Nanobody substitutions against a Planomicrobium IDEAL domain-containing protein

The surface covered by the nanobody was helical, with a mix of charged, polar and hydrophobic side chains. It belonged to an IDEAL domain-containing protein from an unclassified Planomicrobium, and the sequence used may be just one domain of that protein.

Target: MKEEGAMRSWAEELELENQLYTSQLNHFERNRAELNLKKLILTEIMVSHRDDSTYNSETFKAHFRLDQIAAKLKHLQSEEQVKMEEELLQKLYYNTLVLDRIKTISR

Starting nanobody (VHH): DVQLVESGGGLVQAGGSLRLSCAASGFTFSDYIMYWGRQAPGKGREWVSGITPSGRIKAYASSVKGRFTISRDNAKNTLYLQMNNLKPEDTALYYCVKNAYSSSDSSRSGSGYDYWGQGTQVTVSS

Predicted complex (target, then binder):
Amino acid sequence: MKEEGAMRSWAEELELENQLYTSQLNHFERNRAELNLKKLILTEIMVSHRDDSTYNSETFKAHFRLDQIAAKLKHLQSEEQVKMEEELLQKLYYNTLVLDRIKTISR
Amino acid sequence: DVQLVESGGGLVQAGGSLRLSCAASGFTFSDYIMYWGRQAPGKGREWVSGITPSGRIKAYASSVKGRFTISRDNAKNTLYLQMNNLKPEDTALYYCVKNAYSSSDSSRSGSGYDYWGQGTQVTVSS
């Protein structure tokens, strides 16, 4: 009886962890997609206005912080970031394996 | 209704290759982390590989790393497993697995279960 309640409490903890890991993975993917789209749009405008005498590309880049967007995107694509996300995916799998076993025992 | 239909299994000699496919329907495939799992005769379920919604991040069990490659085609709602240098120990029923949590709203509690397909048999002869 106490052991069954403890297993339910542990299962709830693992489920919350998996919700967090999934949320983190999804957030990184959305952030990369958003930054890629921002970079694409800003770059496209810079190309289309390169011959416009009323347009200054350095002022435009500074206003939208294009260098900061590019730096954040480079970090999100780095090998260190990929390894960290691989570890999150493995943690999610390990918790799912234990959750499946707990649910099978509890019926 | 969620459906996962695996195919591409069969009989192959050790050292050979197979490509498994999983056709998905009844959910927004591109929003979900997907897995391959397997179950050998007389053994418990084993996780083989997983892949994020975009396909950018992939993970593998140590027993298959370097030989198996997971991939997905979100336009075709299809998950793949390329299996190279197959060994008799890879003999199992292989399952496509859908994660319970969507990328569009991961703040919701886990109200659903991982969904498992019916599986496709892979048999590796020595």

Every structure and every effect on binding described here came from computation, not experiment. Each mutant carried one nanobody substitution and was compared with the template, the best design up to that point. Numbering is sequential along each chain and follows no antibody scheme.

1. S54N changed a CDR2 serine whose contacts were unknown, because the starting design could not be placed reliably on the target. The mutant was predicted to bind better and became the template. N54 hydrogen-bonded to target E29, suggesting that the longer amide reached the carboxylate and helped anchor the loop.

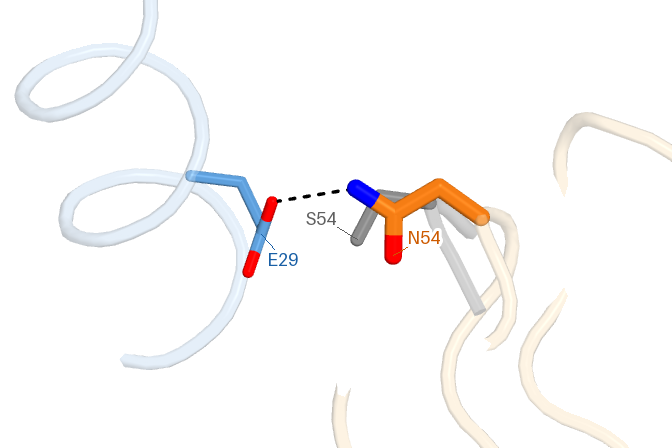
S54N beside target E29, with the old side chain in gray, the new one in orange and target residues in blue. Dashes in these pictures mark polar contacts in a single prediction; some don't hold up in repeat predictions, and the text doesn't count them.

2. R56K replaced a CDR2 arginine that lay against target E29, R32 and Q77, close to the like charge of R32. Predicted binding was far worse, and the docking became uncertain. Lysine kept the positive charge while giving up the broad guanidinium group, so it may have retained the repulsion without the compensating packing.

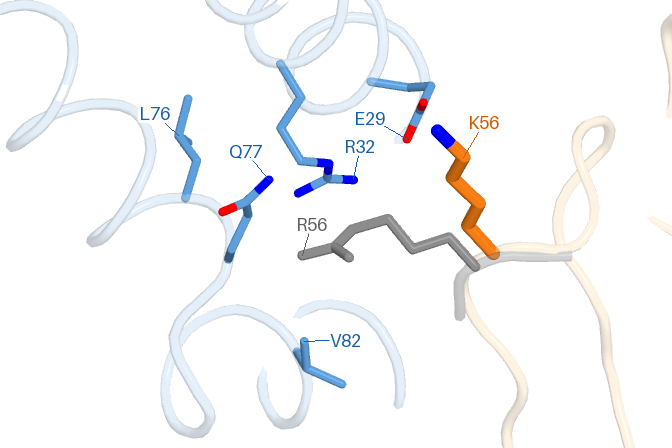
R56K with target E29, R32 and Q77.

3. Y113E altered a CDR3 tyrosine that only grazed target K103. The substitution was computed to be strongly unfavorable, leaving no dependable binding mode. So slight a contact does not explain the loss, though the ring may have supported the loop itself.

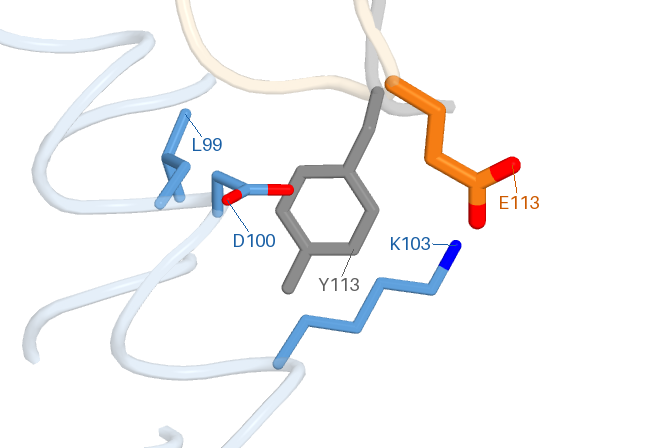
Y113E, laid onto the earlier design's pose, with target L99, D100 and K103.

4. I57D put an acid in place of a CDR2 isoleucine resting on target V82, E85, E86 and L89. This was predicted to diminish binding sharply, and the model did not settle on a convincing pose. A short carboxylate probably packed poorly here and was repelled by the glutamates.

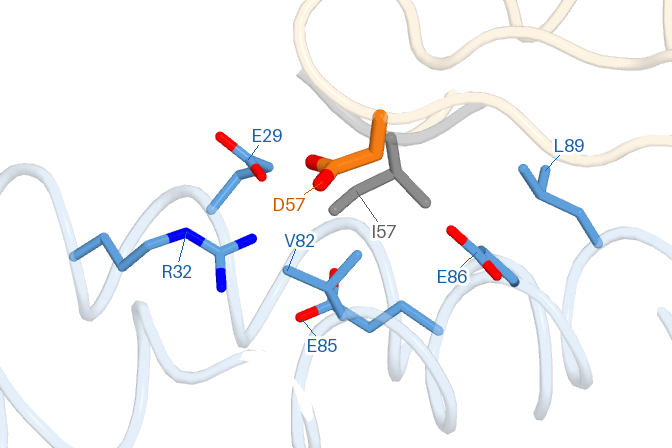
I57D, laid onto the earlier design's pose, with target V82, E85, E86 and L89.

5. A59Y enlarged a CDR2 alanine that sat on target E86 and L89. The mutant was predicted to bind worse. Y59 added contact with target V82 and E85, including a hydrogen bond to E85, but nanobody I33 and T52 lost touch with target L89. The ring may have pushed its neighbors off that leucine, outweighing gains elsewhere.

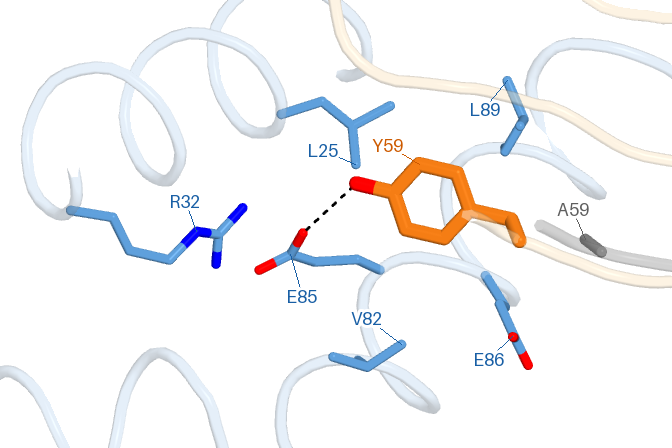
A59Y with target V82, E85, E86 and L89.

6. R56S shortened the arginine that lay along target E29, R32 and Q77. The substitution was predicted to boost binding and was carried into the template. S56 hydrogen-bonded to both E29 and R32. Nanobody T52 also bonded to E29, while N54 now did so through its backbone. A small, neutral hydroxyl probably suited this pair of opposite charges, relieving the repulsion from R32 that arginine or lysine would bring.

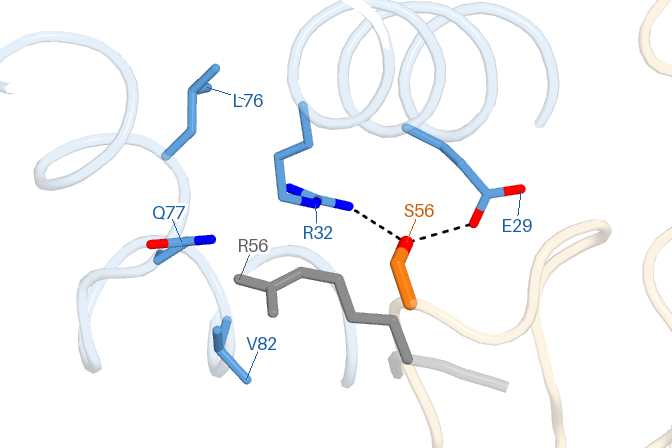
R56S with target E29, R32 and Q77.

7. N99Q lengthened a CDR3 asparagine that hydrogen-bonded to target T22. The change was computed to be unfavorable. Q99 bonded to target T96 instead, and nanobody R108 gained a salt bridge with target E15. The extra methylene apparently moved the amide away from a better-placed partner.

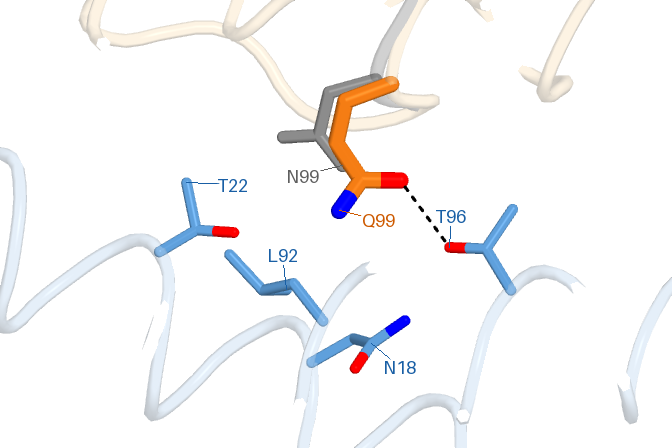
N99Q with target N18, T22, L92 and T96.

8. N54T exchanged the asparagine that leaned on target E29 and bonded to it through the backbone. Binding was predicted to be worse. T54 kept those interactions and added a side-chain hydrogen bond to E29, so the contacts offer no explanation. A β-branched residue may have fitted the turn less well.

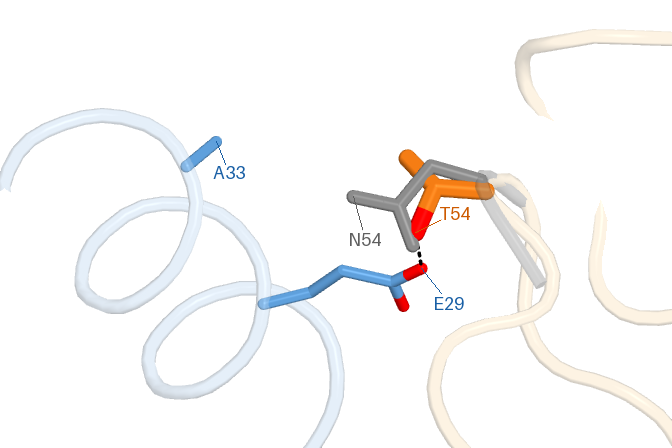
N54T with target E29 and A33.

9. A59Y was tried on the template containing S56, where the alanine still touched target E86 and L89. This mutant was predicted to bind far worse. Y59 again hydrogen-bonded to target E85, while nanobody I33 and T52 lost target L89 and W47 lost target Q90. Losing L89 packing in both backgrounds suggested too little room for the ring.

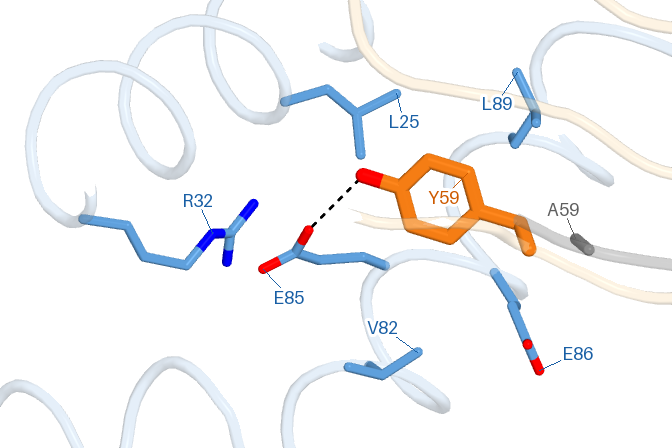
A59Y with target E85, E86 and L89.

10. Y35L replaced a CDR1 tyrosine in contact with target L89 and Y93. The substitution was computed to be favorable, and the mutant became the template. L35 touched only Y93, but nanobody I33 gained target T22 and L92, and the backbone of nanobody E46 bonded to Y93. The compact, branched side chain probably let the surrounding surface seat more closely.

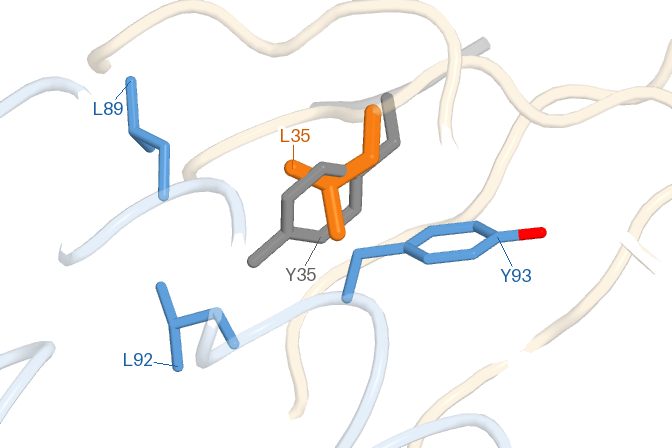
Y35L with target L89, L92 and Y93.

11. I33H changed the CDR1 isoleucine nestled among target T22, L25, L89 and L92. A large drop in binding was predicted. H33 retained only L25 and L89, and nanobody W47 and T52 came away from L89. The flat, polar imidazole was probably a poor match for this largely aliphatic patch.

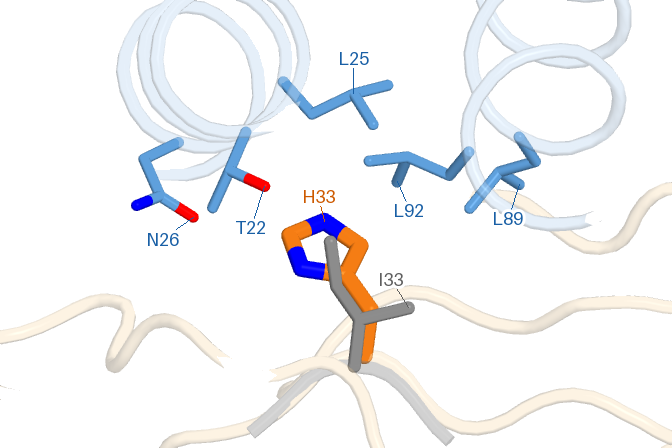
I33H with target T22, L25, L89 and L92.

12. V97L extended a valine at the base of CDR3 that brushed target Y93 and T96. The substitution was computed to be roughly neutral, and the template kept valine. L97 made fuller contact with both residues, so there seemed to be space here but little reward for filling it.

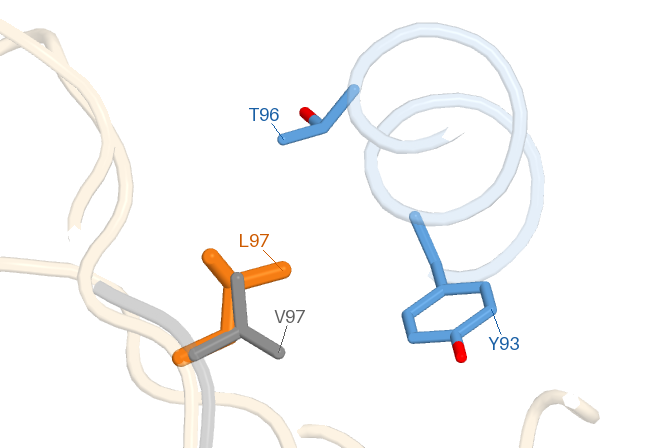
V97L with target Y93 and T96.

13. I57R introduced a positive charge where isoleucine now contacted target R32, V82, E85 and E86. Predicted binding was about the same, so the template was unchanged. R57 formed a salt bridge with target E85 and a hydrogen bond to the backbone of target L76. These gains may have been canceled by its closeness to R32 and by nanobody I33 and T52 losing target L89.

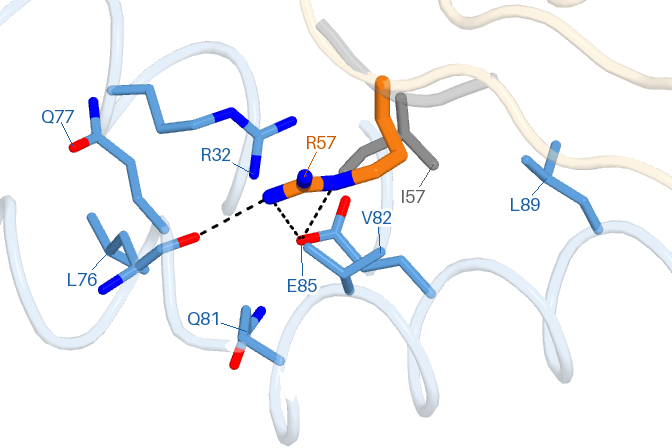
I57R with target R32, L76, V82 and E85.

14. L35M swapped the leucine resting on target Y93 for an unbranched side chain. The change was predicted to diminish binding. M35 still touched Y93, but nanobody I33 lost target T22, and W47 and T52 lost target L89. Leucine's shape, more than hydrophobicity alone, seemed to keep those neighbors in place.

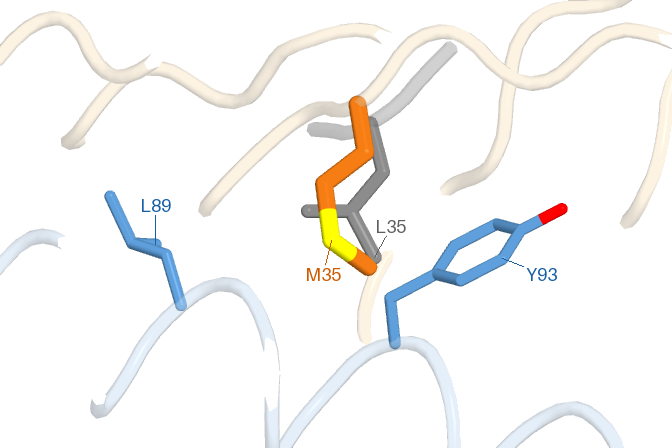
L35M with target L89 and Y93.

15. R108D reversed the charge of a CDR3 arginine that, in the current template, formed a salt bridge with target E15. The mutant was predicted to bind much worse. D108 found no lasting partner, the nanobody shifted, and packing on target L89 and E86 was partly lost. Replacing attraction to E15 with repulsion was a likely cause.

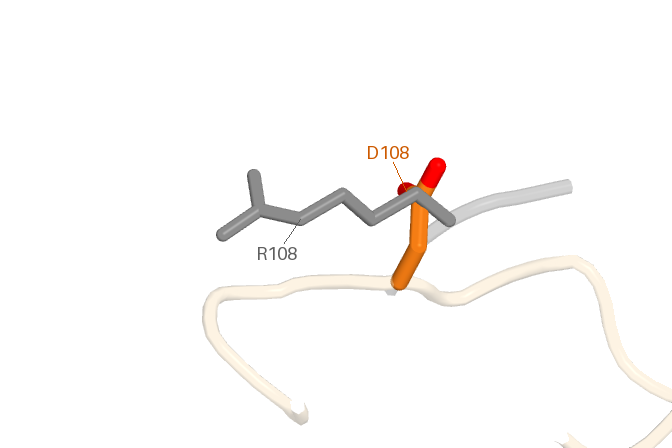
R108D, with the old binder laid onto the new pose and no target residue near enough to draw.

16. S102P replaced a CDR3 serine that made only glancing contact with target N26. It was computed to be highly unfavorable. P102 touched N26 just as lightly, but neighboring Y101 lost its hydrogen bond to the backbone of target E15, and contacts with target L89 and E29 were lost farther away. Proline's constrained backbone may have distorted the loop.

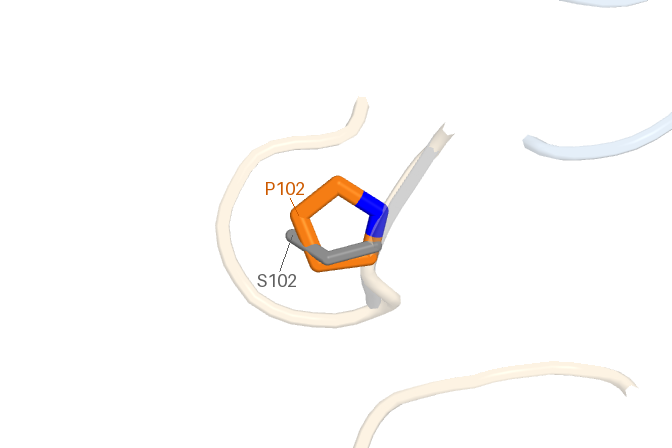
S102P, with no target residue near enough to draw.

17. D114N removed the charge from a CDR3 aspartate lying against target T96. Little change in binding was predicted, and the substitution was not kept. N114 made the same contact, suggesting that the charge mattered little there.

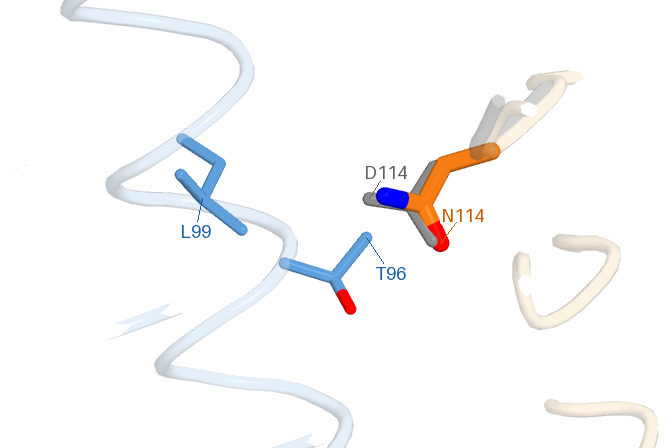
D114N with target T96 and L99.

18. R108L put a hydrophobic residue in place of the arginine paired with target E15. Binding was predicted to fall steeply, and no reliable pose emerged. Leucine brought no repelling charge, so this result and R108D together pointed to the loss of arginine and its salt bridge as the main cost.

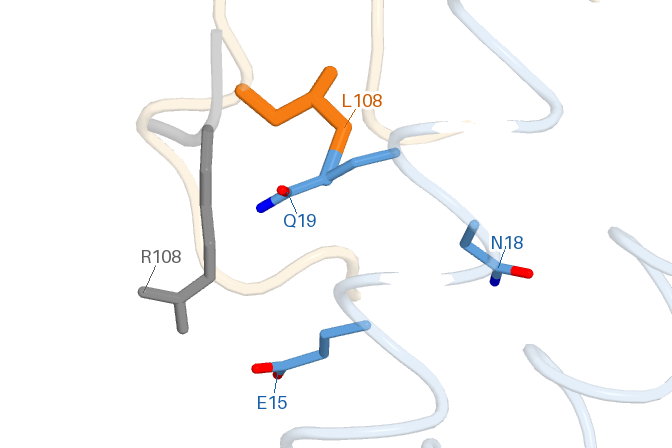
R108L with target E15, N18 and Q19.

The best design overall was mutant 10, carrying S54N, R56S and Y35L. It was predicted to bind far better than the starting nanobody, with a confidently modelled interface.

Final nanobody: DVQLVESGGGLVQAGGSLRLSCAASGFTFSDYIMLWGRQAPGKGREWVSGITPNGSIKAYASSVKGRFTISRDNAKNTLYLQMNNLKPEDTALYYCVKNAYSSSDSSRSGSGYDYWGQGTQVTVSS

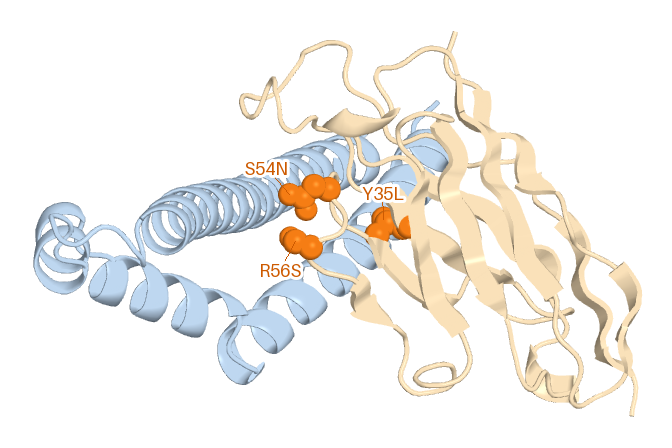
The final complex, with the target in pale blue, the nanobody in pale orange and side chains that differ from the start as orange spheres.

The predictions favored a close hydrophobic fit over target L25, L89, L92 and Y93, with isoleucine at nanobody position 33, leucine at 35 and a small alanine at 59. Framework W47 and W116 also covered target Y93, and framework R45 and K65 paired with target D100 and E86, although none of these framework positions was varied.

Around that core, the predictions favored neutral hydrogen-bonding side chains, with N54 and S56 near target E29 and R32, and N99 at target T22. They also favored arginine at 108, opposite target E15. Position 57 accepted isoleucine or arginine, and conservative changes at 97 and 114 made little difference.

The choices they disfavored were positive charge at 56, an acid at 57 or 113, histidine at 33, threonine at 54, glutamine at 99, proline at 102, tyrosine at 59, tyrosine or methionine at 35, and loss of R108. A new hydrogen bond or salt bridge brought no predicted benefit when it came at the expense of packing on target L89.